Researcher: The binder, an antibody Fv, covers a mostly helical surface of an ArnR1-like winged helix-turn-helix domain-containing protein from Nitrososphaerota, along with two loops.

The target is: MSEESIGDKFLRKLYEKTVKNGIESIDRDEIGNEIGMINMQMDNLIDELTSDGYIKKKGRTKIYLTDNGRKRAEF

The starting design is: VH: QVQLKQSDAELVKPGASVKISCKASGYTFTSYYLHWVKQKPEQGLDWIGYIDPGKGDTKYNEKFKDKVTLTADKSSSTASMHLNSLTSEDSAVYFCKRYETGTDYWGQGTTLTVSS VL: DILMTQSHKFMSTSVGDRVSITCKASQDVRNWLAWYQQKPGRSPKVLIYSASKRATGVPDRFTGSGSGTDFTLTISNVQSEDLTDYFCQQTYGNQLTFGVGTKLELK

The two are predicted to dock like this:
């Protein structure tokens, strides 16, 4: 009965845009705009997922999955 | 098919409270924020706020935070907007919407008329 | 709040023409800008998201451009069904805001 959360959806899209395409990192705006988030929602989610160890920030706007993030995105 | 079905039009007296519902179908309810928007006749759109149906977290436009309470019931895939202390300024069409890249899903709108 | 200004509340055009509707944000919203169409008595419908990306099922004659503060919706080869209302919306700030709209009318 477990349902996909918004966080799960974000990580899955990040995995599709990076790991599946052989790209290490991507601009966060590309993910947020693709799944229909507003910028403030995306900022909050990225801070949460970063704090929880699922993603890391690179430069001003790029993000990538950690090993734990990849594992969560695959399930 | 993604659908957002809103409750019927309401005619209420000033000072009353009302609940407008939005039943979602055809998608995973907890995977998308649900937004609420107000539209008065001959006027633009006012964003009311959103809810994360999975966590229950909400965000309100400052001008509505004392007027509106947003809730979501995961078991029925239904989001609700509660408006209190109604005045004629609350008369409007209210929409729920799900924002998604490449497409947008809106409820059909619920007309609220506050009249003495 | 980020103010969204549509300088023309009304614009006149003819079927087959090219028309551009503008929207200006009071602050940089990068590409977090959407354009909506709304016909009388109907819910709004997204035309453009991310400033320039066309929504699913939207005809090629609708084109979005701009970034930062200045945005344009261009309709080429205007059709009779296009003679309705258009709103911009920013999704960058802490409070979402819409432009007041531009009504496209038959000349």
């Amino acid at each position: 009965m477990s349902e996909e959360s918004i966080g799960d959806k974000f990580l899955r899209k990040l995995y599709e845009k990076t790991v599946k395409n052989g790209i290490e990192s991507i601009d966060r705006d590309e993910i947020g705009n693709e799944i229909g988030m507003i910028n403030m929602q995306m900022d909050n989610l990225i801070d949460e997922l970063t704090s929880d160890g699922y993603i890391k920030k690179k430069g001003r706007t790029k993000i990538y999955l950690t090993d734990n993030g990849r594992k969560r995105a695959e399930f | 098919q993604v659908q957002l079905k809103q409750s019927d039009a309401e005619l209420v007296k000033p000072g009353a409270s009302v609940k407008i519902s939005c039943k979602a179908s055809g998608y995973t309810f907890t995977s998308y924020y649900l937004h609420w928007v107000k539209q008065k006749p001959e006027q633009g759109l006012d964003w009311i706020g959103y809810i994360d149906p999975g966590k229950g977290d909400t965000k309100y436009n400052e001008k509505f935070k004392d007027k509106v309470t947003l809730t979501a019931d995961k078991s029925s895939s239904t989001a609700s907007m509660h408006l209190n202390s109604l005045t004629s300024e609350d008369s409007a069409v209210y929409f729920c919407k799900r924002y998604e890249t490449g497409t947008d899903y809106w409820g059909q709108g619920t007309t609220l008329t506050v009249s003495s | 709040d980020i103010l969204m200004t549509q300088s023309h509340k009304f614009m006149s055009t003819s079927v087959g023409d090219r028309v551009s509707i503008t929207c200006k944000a009071s602050q940089d919203v990068r590409n977090w800008l959407a354009w909506y169409q709304q016909k009388p008595g109907r819910s709004p419908k997204v035309l453009i998201y991310s400033a320039s990306k066309r929504a699913t099922g939207v005809p090629d004659r609708f084109t979005g451009s701009g970034s930062g503060t200045d945005f344009t919706l261009t309709i080429s080869n205007v059709q009779s069904e296009d003679l309705t209302d258009y709103f911009c919306q920013q999704t960058y700030g802490n409070q979402l805001t819409f432009g007041v709209g531009t009504k496209l009318e038959l000349k």

Modeller: All structures and binding outcomes here are computed predictions, not measurements. Numbering runs sequentially along each chain, and binder residues are marked VH or VL. Each round is compared with the parent, the best design so far.

Researcher: VH Ser31 hydrogen-bonds to target Glu4 and, through its backbone, Lys9, while VL Asn94 grazes target Met40. Does binding survive VH Ser31 to Trp with VL Asn94 to Val?

Modeller: It is predicted to weaken. The variant has no reliable pose, so its contacts are unknown. Tryptophan may be too bulky here, but either mutation could be responsible.

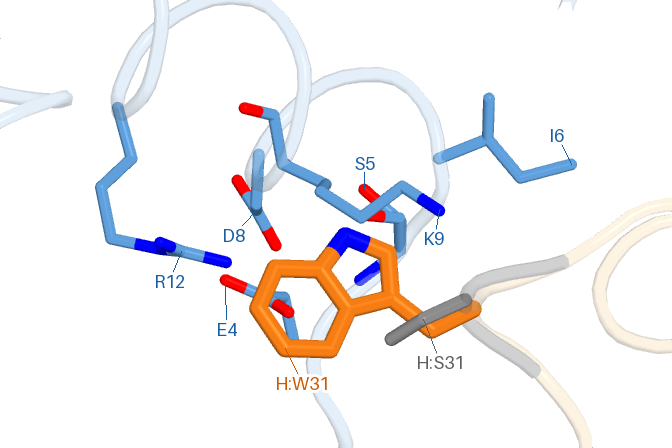
VH Ser31 to Trp, overlaid on the parent's pose near target Glu4 and Lys9, with the old side chain gray, the new orange and target residues blue. Here and below, any dashes link polar atoms that lie close in one sampled model; some don't hold up in repeat predictions, and the text doesn't count them.

Researcher: VL Asn31 hydrogen-bonds to target Asn33. What happens to affinity with VL Asn31 to Asp?

Modeller: Predicted affinity holds steady, and the parent stays. The hydrogen bond goes and the new negative charge sits near target Asp29, suggesting that this position is forgiving.

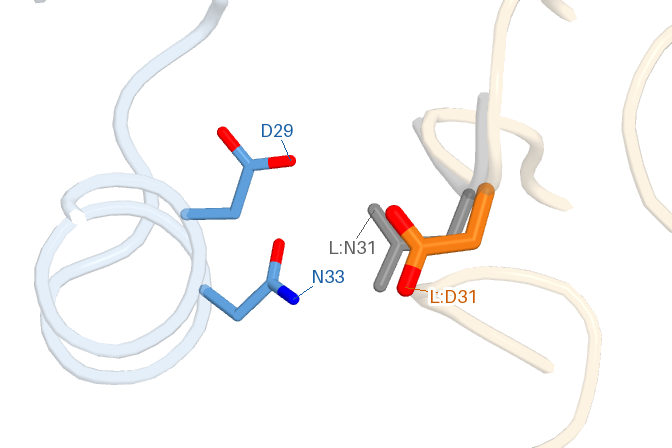
VL Asn31 to Asp beside target Asp29 and Asn33.

Researcher: VH Tyr99 packs against target Gly36. Is VH Tyr99 to Leu better, worse or the same?

Modeller: About the same in the prediction, so it is not kept. Leucine also rests on Gly36, which apparently does not require an aromatic partner.

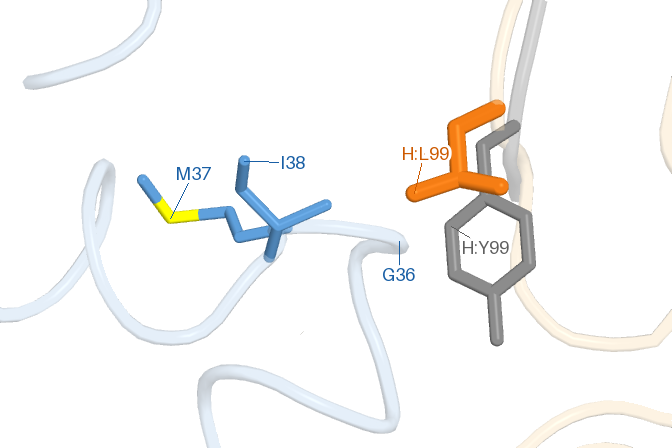
VH Tyr99 to Leu near target Gly36, Met37 and Ile38.

Researcher: VH Asp52 lies against target Ile6. Does VH Asp52 to Asn gain or lose affinity?

Modeller: Neither is predicted, and the parent stands. However, the pose changes, leaving the asparagine brushing target Asn33, so this says little about the original contact.

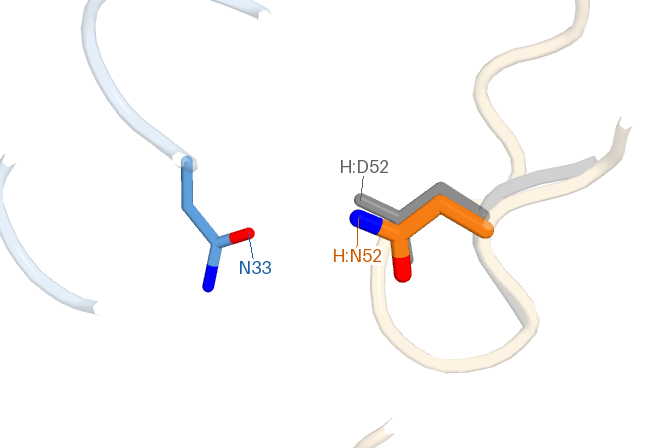
VH Asp52 to Asn near target Asn33, with the parent overlaid on the new pose.

Researcher: VH Thr101 hydrogen-bonds to the backbone of target Asn33, Glu34 and Ile35, and packs against the first two. Does binding withstand VH Thr101 to Val?

Modeller: Yes, predicted binding is about unchanged, and the parent stays. Valine, similar in shape but without a hydroxyl, keeps only the packing on Glu34. Those hydrogen bonds may barely repay the cost of displacing water.

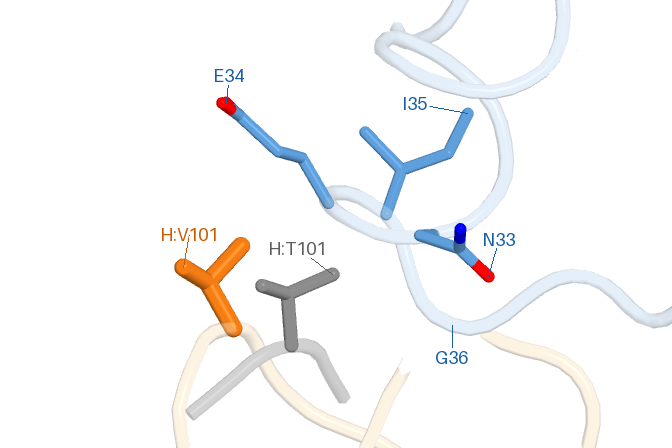
VH Thr101 to Val beside target Asn33 through Gly36.

Researcher: VH Tyr32 leans on target Lys9, and VH Tyr99 on target Gly36. How does affinity respond to VH Tyr32 to Ser with VH Tyr99 to Phe?

Modeller: Predicted affinity rises sharply, making this the new parent. The serine hydrogen-bonds to Lys9, and the phenylalanine covers target Glu34 as well as Gly36. Nearby contacts shift, with VH Tyr50 leaving target Met40 and gaining a hydrogen bond to Gln41. A small polar partner may suit the lysine, but neither mutation can take the credit alone.

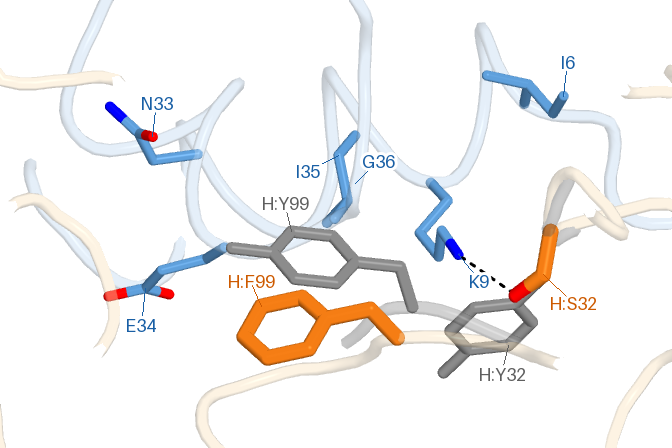
VH Tyr32 to Ser and VH Tyr99 to Phe near target Lys9, Glu34 and Gly36, with the previous parent overlaid on the new pose.

Researcher: VL Tyr92 packs against target Asn39. How does VL Tyr92 to Asn compare with the parent?

Modeller: It is predicted to bind about equally and is not kept. A hydrogen bond to Asn39 replaces the packing, plausibly an even trade.

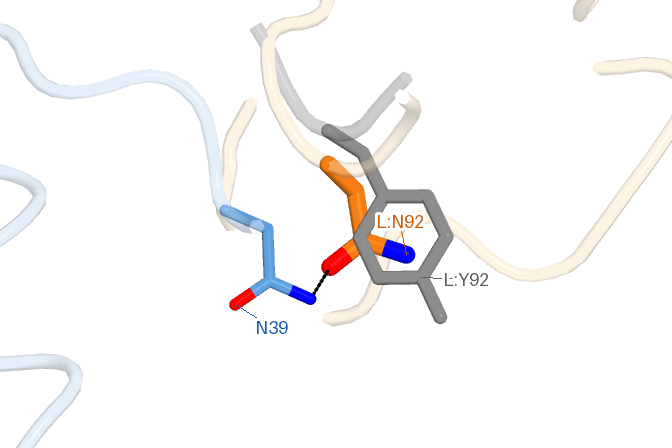
VL Tyr92 to Asn beside target Asn39.

Researcher: VL Arg30 forms a salt bridge with target Asp29 and a hydrogen bond with Asn39. Is affinity gained or lost with VL Arg30 to Lys?

Modeller: Neither, by prediction, so arginine stays. Lysine keeps only the salt bridge, suggesting that the charge matters more than the hydrogen bond.

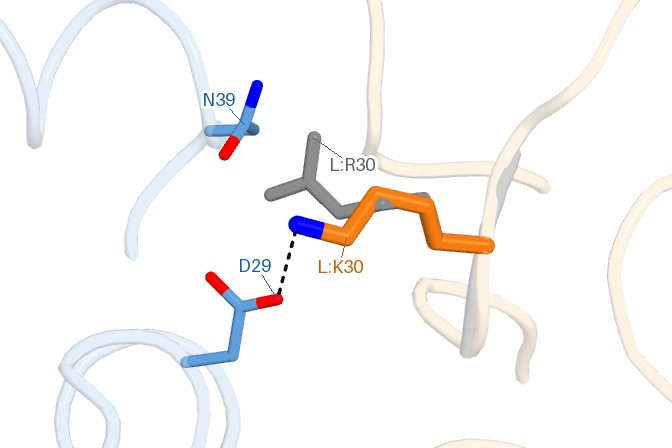
VL Arg30 to Lys near target Asp29 and Asn39.

Researcher: VH Ser32 hydrogen-bonds to target Lys9. Does binding survive VH Ser32 to Lys intact?

Modeller: No, it is predicted to weaken greatly. A positive charge now sits near Lys9 in place of the hydrogen bond, and VH Ser31 loses its backbone bond to that residue too. Repulsion is the likely cause.

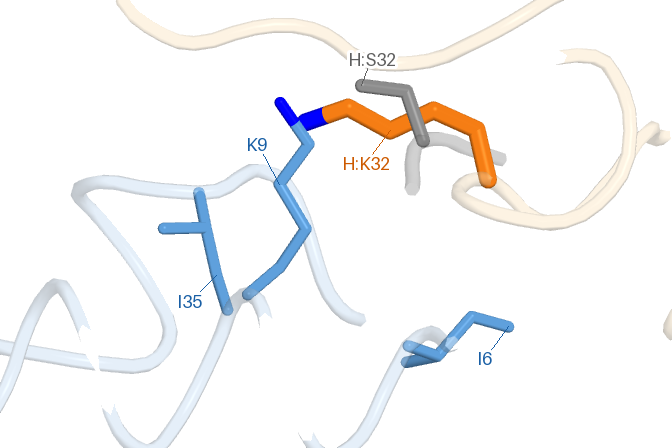
VH Ser32 to Lys near target Ile6, Lys9 and Ile35.

Researcher: VH Glu100 packs against target Lys9 and forms salt bridges with both Lys9 and Lys13. What does VH Glu100 to Asp do to affinity?

Modeller: Predicted affinity rises substantially, and this becomes the parent. Aspartate keeps the Lys9 contacts but gives up Lys13, while VH His35 now packs against target Ile38 and VH Thr30 against Glu3. The shorter acid may let the binder settle closer, though the contacts do not fully explain so large a gain.

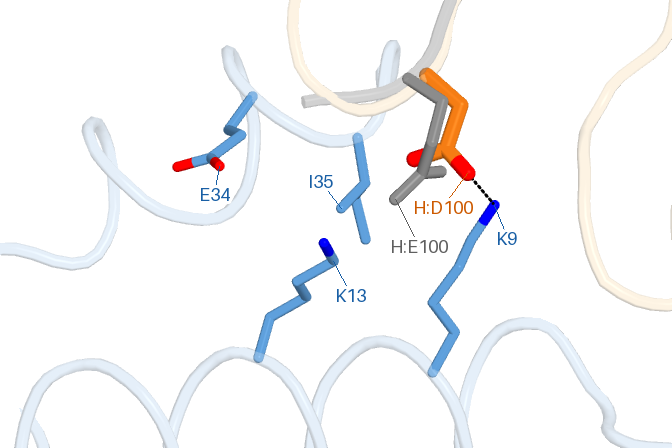
VH Glu100 to Asp near target Lys9, Lys13 and Glu34.

Researcher: VH Thr30 touches target Glu3 and hydrogen-bonds to the Glu4 backbone, and VL Tyr92 rests on target Asn39. Is VH Thr30 to Tyr with VL Tyr92 to Thr better, worse or the same?

Modeller: Far worse, the prediction says. The new tyrosine hydrogen-bonds to Glu3 and packs against both glutamates, but the Glu4 backbone bond goes, and the new threonine only skims target Asn39 and Met40. VH Ser31 loses hold of Glu4, and VH His35 of target Ile38. Either mutation might unsettle the fit.

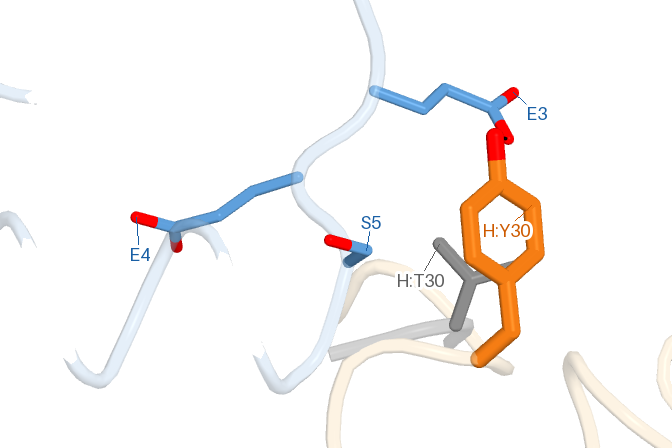
VH Thr30 to Tyr beside target Glu3, Glu4 and Ser5.

Researcher: VH Thr30 has those same contacts in the parent, and VL Thr91 shares a backbone hydrogen bond with target Asn39. Does VH Thr30 to Asn with VL Thr91 to Asp gain or lose affinity?

Modeller: It suffers a large predicted loss. The asparagine only grazes target Glu4, Ser5 and Ile6, while the aspartate keeps the backbone bond. The lost grip on Glu4 could be costly, as could a charge near hydrophobic target Ile38, and this round cannot separate them.

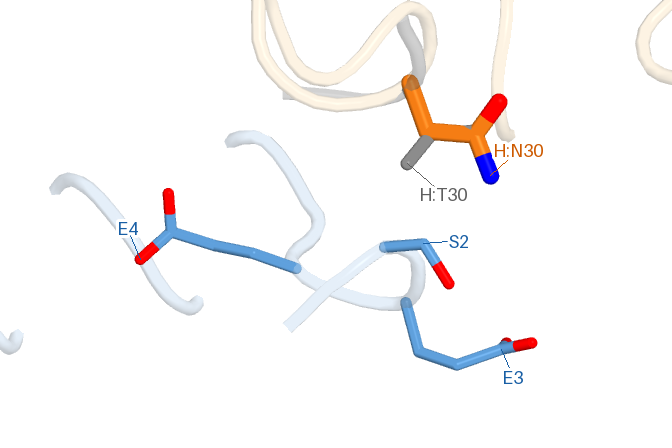
VH Thr30 to Asn near target Ser2, Glu3 and Glu4.

Researcher: VL Tyr92 packs against target Asn39, and VL Asn94 against target Met40. Does binding hold up under VL Tyr92 to His with VL Asn94 to Gln?

Modeller: Yes, it is predicted to stay about level, so the parent remains. Histidine keeps the packing and adds hydrogen bonds to Asn39 and the Met40 backbone, while glutamine still touches Met40. Losses elsewhere, including VH Ser31's backbone bond to target Glu4, may offset the additions.

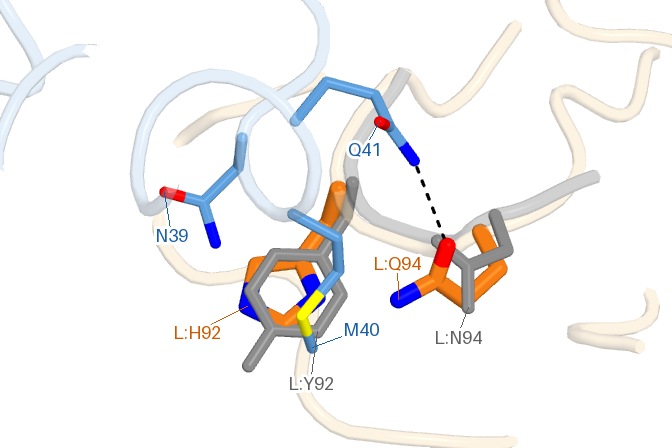
VL Tyr92 to His and VL Asn94 to Gln near target Asn39, Met40 and Gln41.

Researcher: VH Tyr33 packs against target Ile6, Met37 and Gln41, and VL Tyr92 against target Asn39. What happens to affinity with VH Tyr33 to Glu and VL Tyr92 to Arg?

Modeller: Predicted affinity falls steeply. Arginine still reaches Asn39, but glutamate keeps only Gln41, and VH His35 leaves target Ile38. A charge facing hydrophobic Ile6 and Met37 is a plausible cause, although the arginine may contribute.

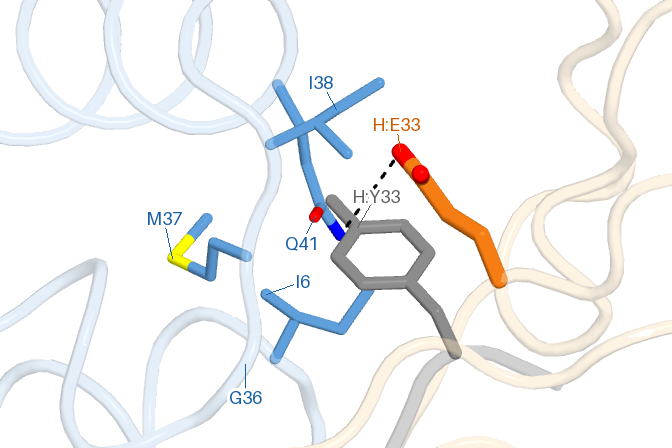
VH Tyr33 to Glu near target Ile6, Met37 and Gln41.

Researcher: VH Ser31 packs against target Glu4, and its backbone hydrogen-bonds to Glu4 and Lys9. Where does VH Ser31 to Ile stand against the parent?

Modeller: It is predicted to be worse. Isoleucine touches both residues but loses the backbone bond to Glu4, and VH Asp100 no longer packs against Lys9. As the earlier tryptophan hints, a bulky hydrophobic group probably fits this charged spot poorly.

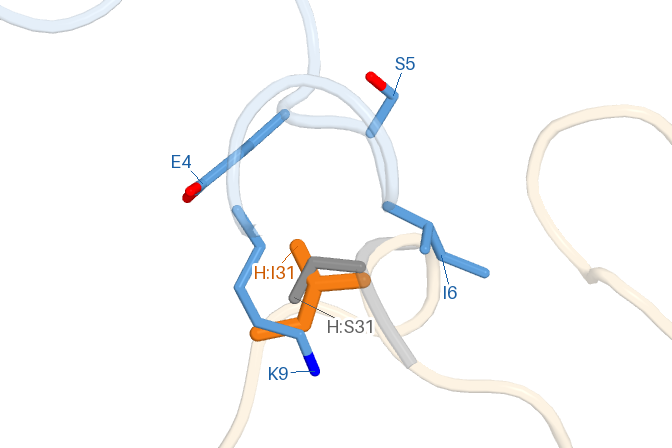
VH Ser31 to Ile near target Glu4, Ile6 and Lys9.

Researcher: VH Tyr33 sits against target Ile6, Met37 and Gln41. Is affinity lost or gained with VH Tyr33 to Leu?

Modeller: A gain is predicted, and this becomes the parent. Leucine keeps all three contacts, VL Thr91 now packs against target Ile38, and the VL Tyr92 backbone bonds to target Asn39. Hydrogen bonds from VH Ser31 to target Glu4 and VH Tyr50 to target Gln41 are lost. A compact hydrophobic side chain probably fits this patch more snugly.

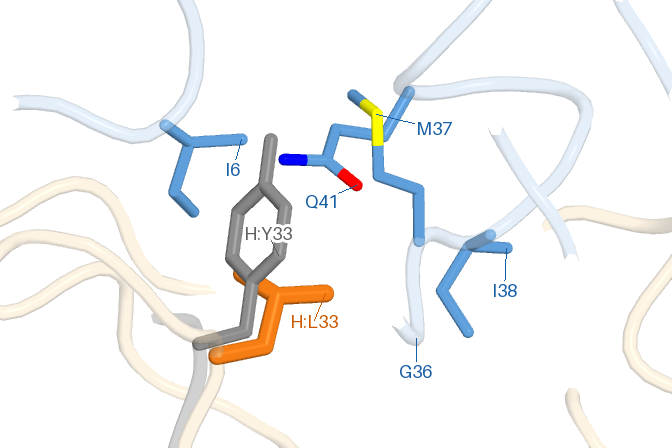
VH Tyr33 to Leu near target Ile6, Met37 and Gln41.

Researcher: Which design is best overall?

Modeller: This one, which carries VH Tyr32 to Ser, Tyr33 to Leu, Tyr99 to Phe and Glu100 to Asp, with VL unchanged. It is predicted to bind far better than the start, with a confidently modelled interface.

Its sequence is: VH: QVQLKQSDAELVKPGASVKISCKASGYTFTSSLLHWVKQKPEQGLDWIGYIDPGKGDTKYNEKFKDKVTLTADKSSSTASMHLNSLTSEDSAVYFCKRFDTGTDYWGQGTTLTVSS VL: DILMTQSHKFMSTSVGDRVSITCKASQDVRNWLAWYQQKPGRSPKVLIYSASKRATGVPDRFTGSGSGTDFTLTISNVQSEDLTDYFCQQTYGNQLTFGVGTKLELK

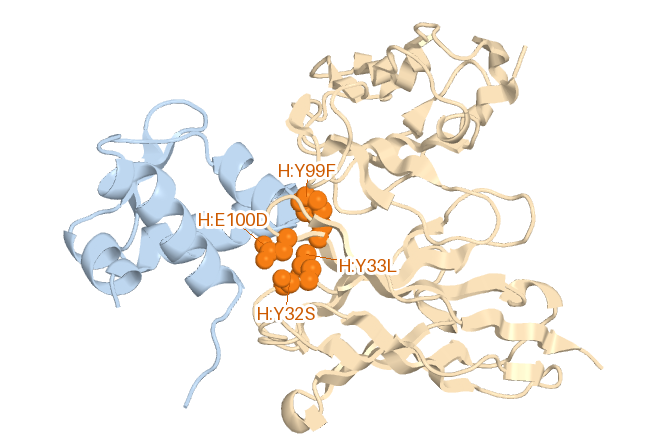
The final complex, with the target pale blue, the binder pale orange and the mutated side chains as orange spheres.

Researcher: What does this target want from a binder?

Modeller: Around target Lys9, the predictions favor a short acid at VH 100 and a small polar residue at VH 32, the latter supported only alongside VH Phe99. They favor leucine at VH 33 against target Ile6 and Met37, and the small VH Thr30 and Ser31 beside target Glu4.

VL Trp32, never varied, spreads across the target from Asp29 to Met42, while VH His35, VH Tyr50, VL Thr91 and VL Leu96 surround target Ile38. Positive residues at VL 30, VL 53 and VH 55 meet target Asp29, Glu30 and Glu48, respectively. VL 31, VH 101 and VL 92 tolerate some substitutions without predicted gain.

The predictions argue against a positive charge at VH 32, hydrophobic bulk at VH 31 and, less certainly, replacing VH Thr30 or putting acids at VH 33 or VL 91.